Q: A methionine in a loop of shikimate kinase from Enterobacterales lies under the first helix of a 63-residue minibinder. What holds the two together?

The target sequence is MQDMNPIIIREDISRLYGICSNHNFICIEGHTGSGKTTLGTSLSEYLNAKLIDTDLFIKDDPHGSKSYVERIDEDRLSSEIKQRTQSVVLVGICLREVIELLKLSEEMFFIYIKIISTSSNRWMEEYNLDDFSNGKLNTKDIPKAHIDSYRYTLNYEPQSKANVIYERLENL

The starting binder is MESRRERDERLLHKAVMLFRLYRKYGDGASDAEAIALILRWRRAEGATPEALERIRRVLRRLA

Co-folded model of the target and the binder:
């Protein structure tokens, strides 16, 4: 049913809560530092839902050779999602990739968080993402998980496929 | 054509988002090391001294 553009909610958390009340499996995505965990905590408390953060299910990678998704402890995370009697709020990066890894088929409601600069009214991550897509980003000094996040964003276009884009304003 | 103000805002946005990434996933780097690296990149991209000082101030506040 839903090939429609995302609903845009700027700062209005009460409206977000109202929309989310009708959904049992909510996924919150965004780049590192977007406030995913904070929003996930608030939303899970409001909905009396189970909060699961994929960052807590990452295995050690002493050689630094694995992608974010390859580091997911599949058994632990899958068990945590399946062992629930309530709604779930799942928070993470590369989240559609993680969902594919776990072969989850439940109907999911996706929220994508964008930090919007008040001075430019632009998505703050767009410039680094553009640089990455054009081969201009110096990836040597950038942690691998964030390179994975940029690759994921270009491949999956989560901001375009979300049910809601939740915009947080930031005055720097 | 990008104005000086637009360039400085772009460089600030890039710096802030990269700094947040380094704080989350940059094993072993201190905040000061991350800030110095990010400022070096912004200088190479044409940031004015005034823009660099603003970026440094913002990153220190976020640290």
């Amino acid at each position: 049913m839903q090939d429609m553009n995302p609903i845009i909610i700027r700062e209005d958390i009460s409206r977000l809560y109202g929309i989310c009340s009708n959904h049992n499996f909510i996924c919150i995505e965004g780049h590192t530092g977007s406030g995913k965990t904070t929003l996930g905590t608030s939303l899970s408390e409001y909905l009396n839902a189970k909060l699961i953060d994929t960052d807590l299910f990452i295995k050690d990678d002493p050689h630094g050779s694995k992608s974010y998704v390859e580091r997911i402890d599949e058994d632990r995370l899958s068990s945590e999602i399946k062992q629930r009697t309530q709604s779930v709020v799942l928070v993470g990066i590369c989240l559609r990739e993680v969902i594919e890894l776990l072969k989850l088929s439940e109907e999911m409601f996706f929220i994508y968080i964008k930090i919007i600069s008040t001075s430019s009214n632009r998505w703050m991550e767009e410039y680094n993402l553009d640089d990455f897509s054009n081969g201009k980003l110096n990836t040597k000094d950038i942690p691998k998980a964030h390179i994975d996040s940029y690759r994921y964003t270009l491949n999956y276009e989560p901001q375009s496929k979300a049910n809601v884009i939740y915009e947080r304003l930031e005055n720097l | 054509m990008e104005s000086r103000r637009e360039r400085d805002e772009r460089l600030l946005h890039k710096a802030v988002m990269l700094f947040r990434l380094y704080r989350k996933y940059g094993d072993g780097a201190s905040d000061a090391e991350a800030i110095a690296l990010i400022l070096r990149w912004r200088r190479a991209e044409g940031a004015t001294p005034e823009a660099l000082e603003r970026i440094r101030r913002v990153l220190r506040r976020l640290a």

A: The structures and binding effects here are all computed, not measured. That methionine, the target's M124, meets binder H13, V16 and M17. Further along, the helix reaches target T32 and P143, while the second and third helices touch D141 and L172, respectively.

Q: Each step changes the best design so far, beginning with this one. Is the binder predicted to bind better with Y25I?

A: No, worse. Binder Y25 rests against target T32, P143 and A145, whereas isoleucine reaches only P143. The shorter, branched side chain probably cannot cover the same surface as the ring.

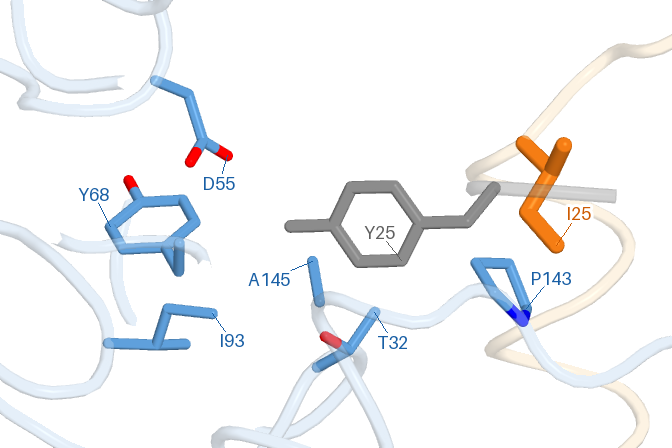
Y25I near target T32, P143 and A145, with the old side chain gray, the new one orange and target residues blue. Each close-up shows one of several predicted models, with close polar atoms joined by dashes; the discussion ignores those that don't recur across predictions.

Q: Would K24V with R54A hurt binding?

A: No, likely no real effect. Valine keeps K24's contact with target T32 but gives up its salt bridge to D55, and R54 only grazes target L172 to begin with. Binder E9 gains a hydrogen bond to the target's S120 backbone. The salt bridge seems dispensable here, but the starting design stays.

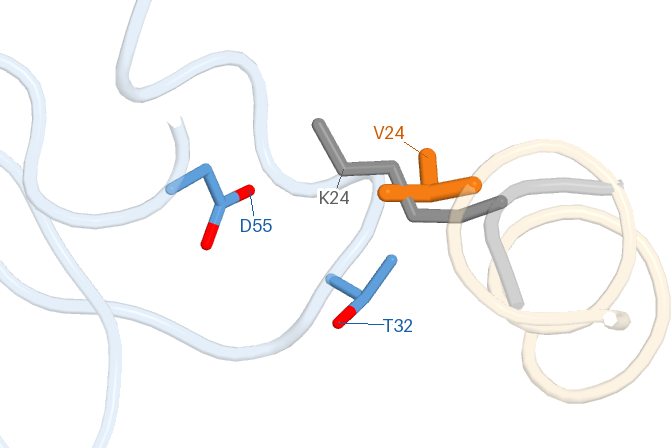
K24V beside target T32 and D55.

Q: Would E9A with K14Q be a gain or a loss?

A: A predicted loss, with no reliable placement of the binder. E9 hydrogen-bonds to target S119, which alanine's side chain cannot do. K14 lies against target Y127 and N128 and pairs with D131, and glutamine lacks the charge for that pairing. Either substitution could be responsible.

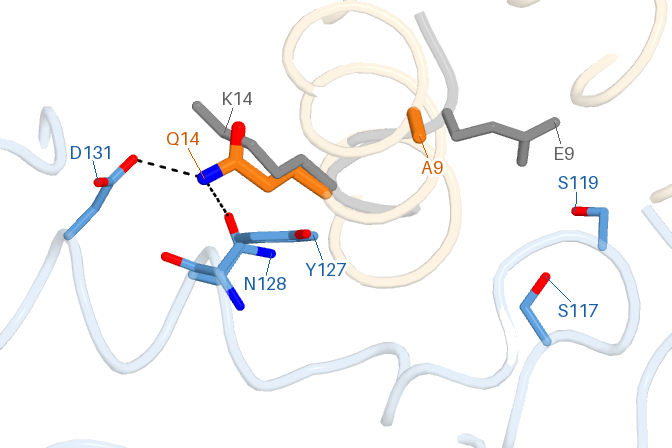
E9A and K14Q with target S119, Y127, N128 and D131.

Q: Does the model favor R20S with G26F?

A: No, it fares far worse, and its position is uncertain. Serine cannot reproduce R20's salt bridge to target E170, and phenylalanine adds bulk to a binder loop that just brushes target P143. Their effects cannot be separated.

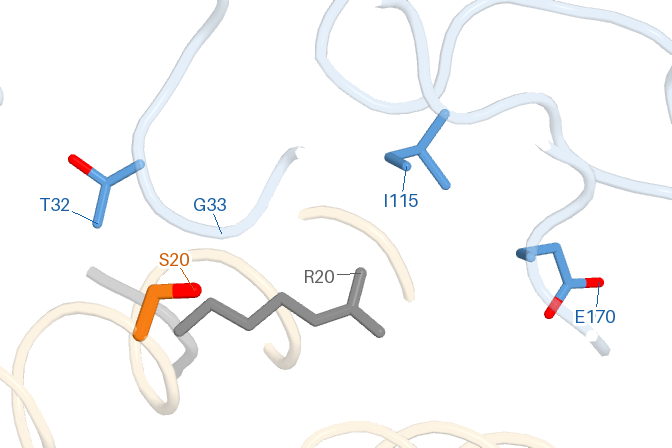
R20S near target G33 and E170.

Q: Would R20Y with G26Y weaken binding?

A: Yes, it's predicted to. Y20 keeps target G33, adds I115 and trades the E170 salt bridge for a hydrogen bond. Y26 finds no lasting partner. The binder's third helix gains contacts with target N171 and L172, but K14's backbone hydrogen bond to N128 goes, as do L18's packing on N128 and Y25's on T32. Those losses may outweigh the gains.

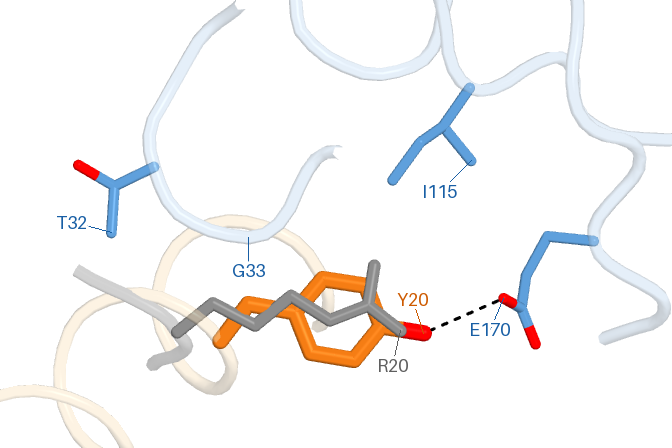
R20Y among target G33, I115 and E170.

Q: Is E9D with E45F a gain or a loss?

A: A large predicted loss. Aspartate shortens the side chain reaching target S119, and phenylalanine removes a negative charge close to target D131. Relieving that repulsion sounds helpful, but no dependable structure emerges to show what happens.

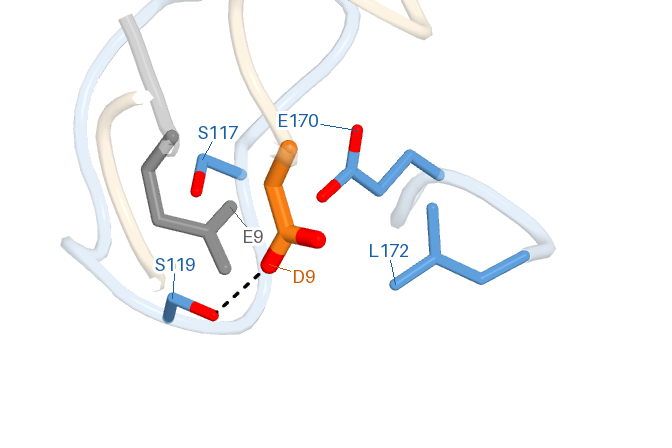
E9D near target S117 and S119.

Q: Should K24I with V58R bind better?

A: No, worse in the prediction, with no trustworthy arrangement. Isoleucine cannot pair with target D55, and arginine puts a long, charged group where V58 skims target L172. Since the earlier valine at position 24 also lacks the salt bridge, that alone is an unlikely explanation.

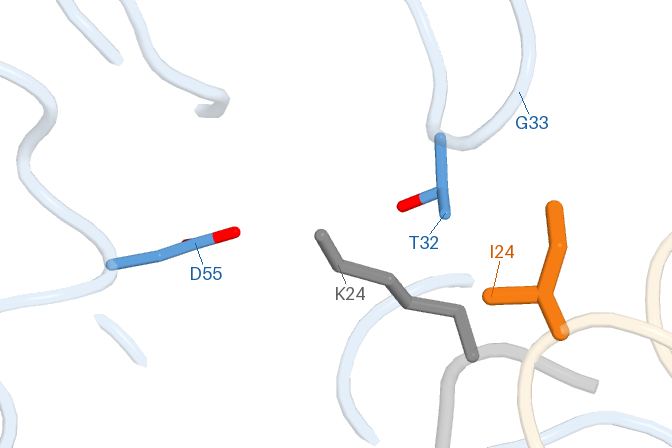
K24I beside target T32 and D55.

Q: Would E9R alone hurt?

A: Yes, it's predicted to hurt badly, leaving the binder's placement unresolved. A longer, positive side chain replaces the acid that bonds to target S119. Its size or charge presumably suits this spot poorly.

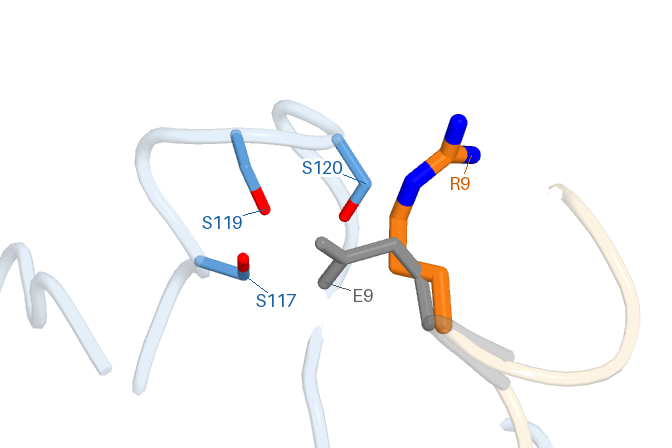
E9R, laid onto the earlier design's pose, near target S117, S119 and S120.

Q: Which way does L12Y with E45G go?

A: It is a computed loss, again without a clear binding position. Tyrosine may crowd target L172, where L12 sits, or glycine may loosen the binder's second helix. The pair leaves the cause open.

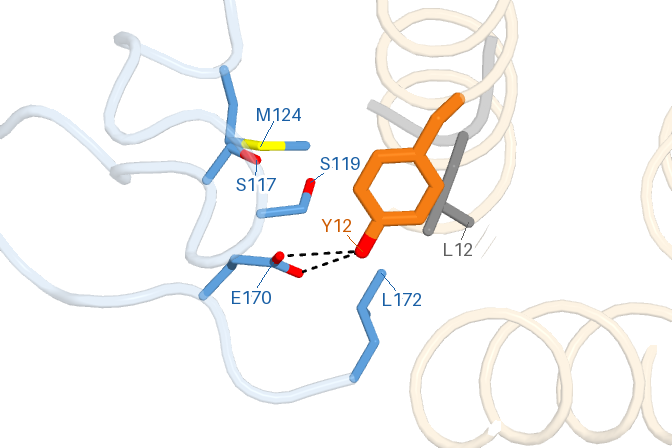
L12Y near target M124 and L172.

Q: Does K14T with V16D improve predicted binding?

A: No, it worsens it. The binder shifts. T14 hydrogen-bonds to target N128 but loses Y127 and D131, while D16 keeps L172 and loses M124. Binder H13 leaves S117 and Y127, although E2, E6 and R10 find new contacts. A charge is plausibly unwelcome on this hydrophobic patch, but neither substitution is isolated.

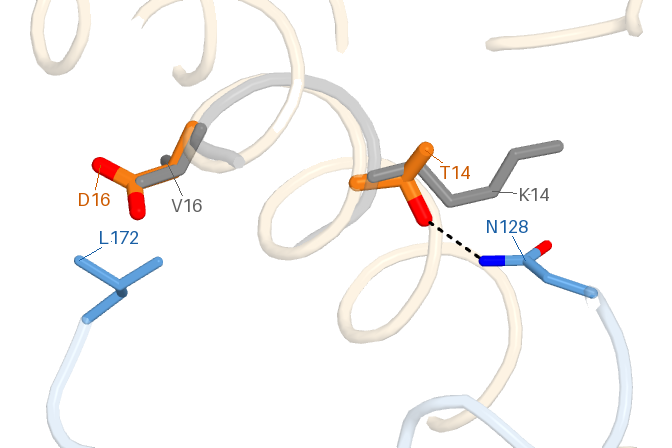
K14T and V16D with target N128 and L172, the old binder laid onto the new pose.

Q: Would K24R do harm?

A: No, little change is expected. Arginine preserves the positive charge, the packing on target T32 and the salt bridge to D55.

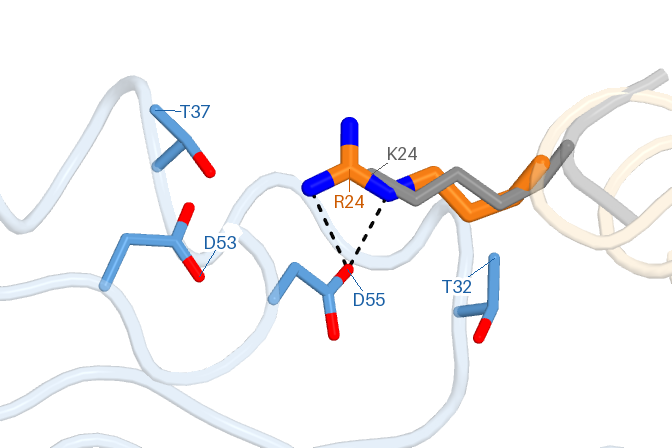
K24R beside target T32 and D55.

Q: Is R5S a gain or a loss?

A: Neither, by the model. Arginine and serine both lack steady contact with the target here, so there is little to change.

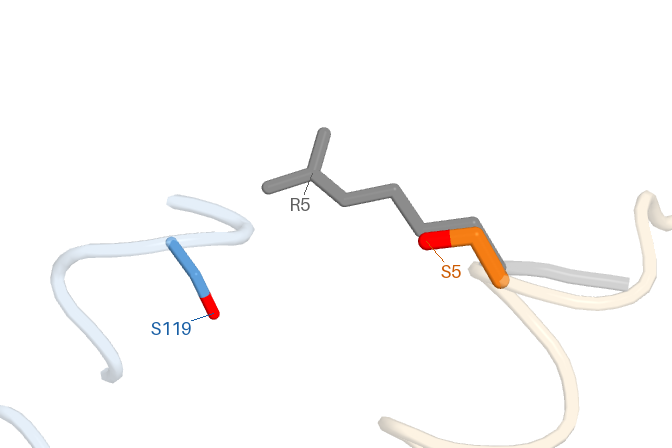
R5S with target S119.

Q: Does E9D by itself bind better?

A: No, it is predicted to be about the same. The shorter acid only brushes target S119, so that hydrogen bond seems optional. This also points to E45F, alone or in combination, as the source of the earlier large loss. The starting design remains the best so far.

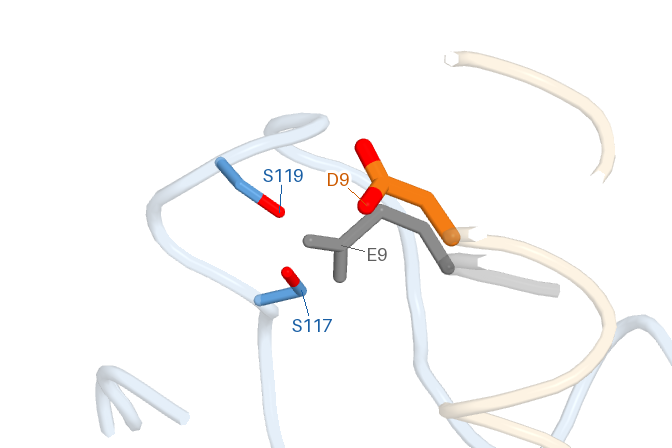
E9D beside target S117 and S119.

Q: Would H13L with L18I hurt?

A: No, it should help, actually. L13 gives up histidine's hydrogen bond to target S117 but still lies against S117, M124 and Y127. I18 keeps target N128 and adds I142, and binder V58 settles against L172. Better hydrophobic contact is a plausible reason, though neither substitution can take sole credit. Both carry forward.

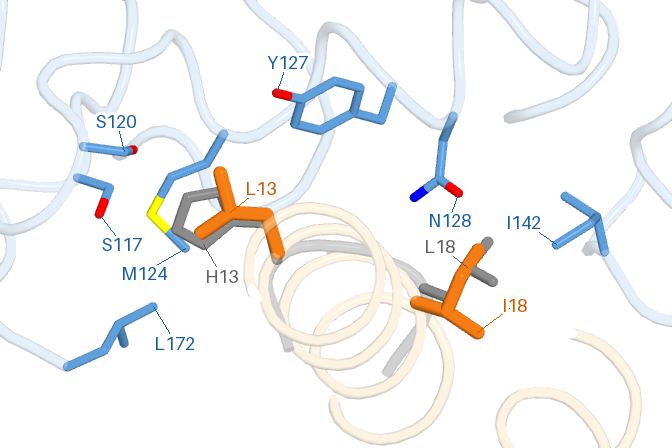
H13L and L18I with target S117, M124, Y127, N128 and I142.

Q: On that new design, is K14I with Y25F a gain or a loss?

A: A large predicted loss, with no convincing placement. Isoleucine removes the charge that pairs with target D131. Phenylalanine removes the hydroxyl from Y25, whose side chain now meets target T32, P143 and H146. Either or both could matter.

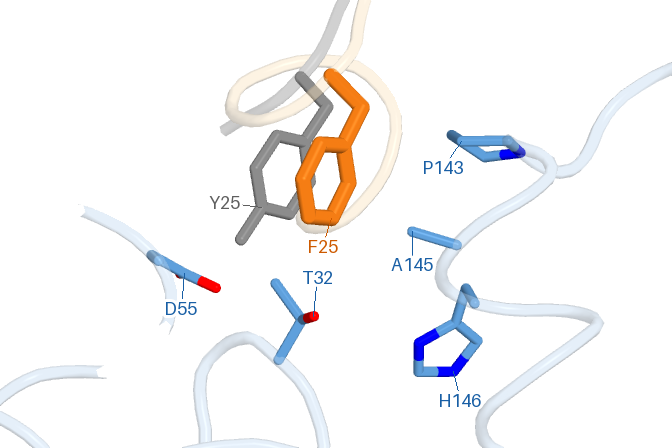
Y25F near target T32, P143 and H146.

Q: Is binding expected to improve with K14S and L62N?

A: No, it is far worse. S14 hydrogen-bonds to target N128 but loses the Y127 packing and D131 salt bridge. N62 gives up a faint touch on target E170, and binder Y25 leaves H146. Losing lysine's reach and charge is the likelier cause, though unproven.

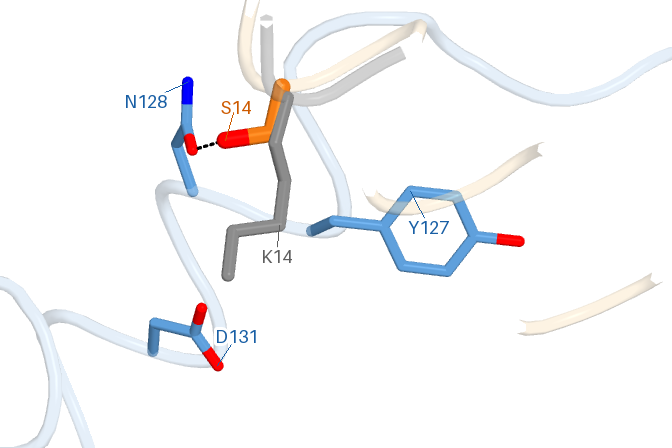
K14S with target Y127, N128 and D131.

Q: Would L21G weaken binding?

A: No, it's predicted to help greatly. Leucine presses on target T32 and H146, which glycine hardly touches, yet its neighbors gain. Binder Y22 packs against P143, K24 regains a D55 salt bridge that had lapsed, and Y25 meets D55. Y25's contact with H146 and V58's with L172 disappear. Glycine usually destabilizes a helix, but here removing bulk probably lets the surrounding side chains seat better. L21G carries forward.

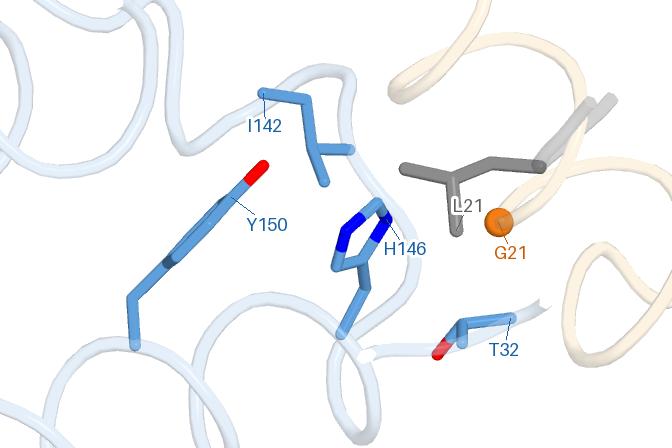
L21G near target T32 and H146.

Q: Would K24E with A44E be a gain or a loss?

A: Neither one, in the prediction. E24 places a negative charge near target D55, but keeps T32 and hydrogen-bonds to the G33 backbone, which may compensate. Binder position 44 makes no stable contact either way. The pair is not kept.

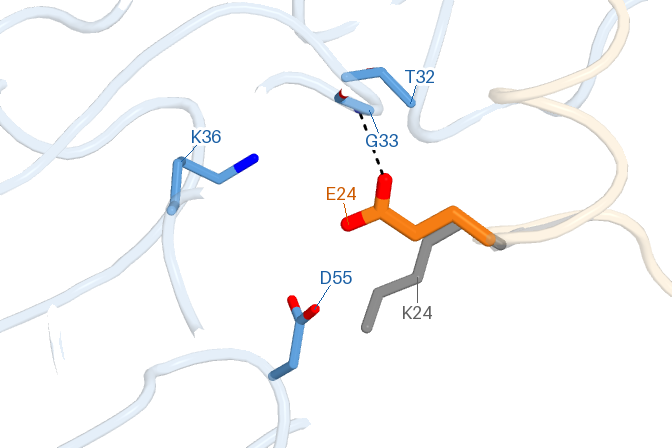
K24E among target T32, G33 and D55.

Q: Which design comes out best overall?

A: The one with H13L, L18I and L21G. It is predicted to bind far better than the start, with a confidently modelled interface.

Its sequence is MESRRERDERLLLKAVMIFRGYRKYGDGASDAEAIALILRWRRAEGATPEALERIRRVLRRLA

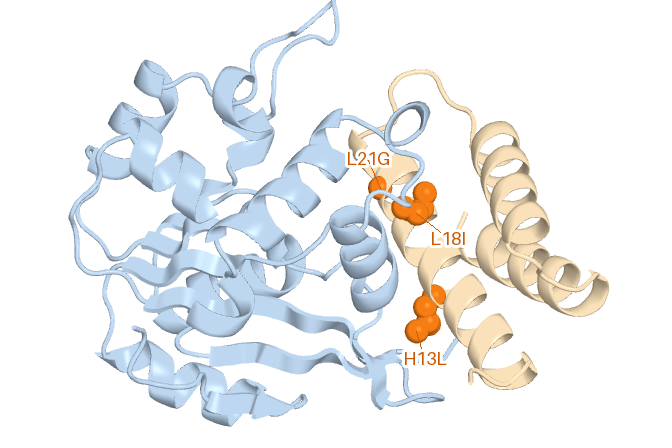
The final complex, with the target pale blue, the binder pale orange and side chains that differ from the start as orange spheres.

Q: What does this target want from a binder?

A: The predictions favor a hydrophobic helix face, with binder L12, L13, V16 and M17 covering target M124, Y127 and L172, and I18 reaching I142. They favor glycine over leucine at 21, alongside tyrosine at 25, which finally lies against target T32, I93 and A145 and hydrogen-bonds to D55. Binder Y22, L37 and W41 meet the target's D141 loop, though none is varied.

Binder K14 and R20, facing target D131 and E170, look worth keeping: every replacement fares worse, although always with a second substitution. Position 9 accepts either acid, and 24 tolerates several chemistries despite its salt bridge. The clearest things to avoid are arginine at 9 and isoleucine at 25. On evidence from pairs alone, the predictions also caution against aspartate at 16, aromatic rings at 26 and replacing E45.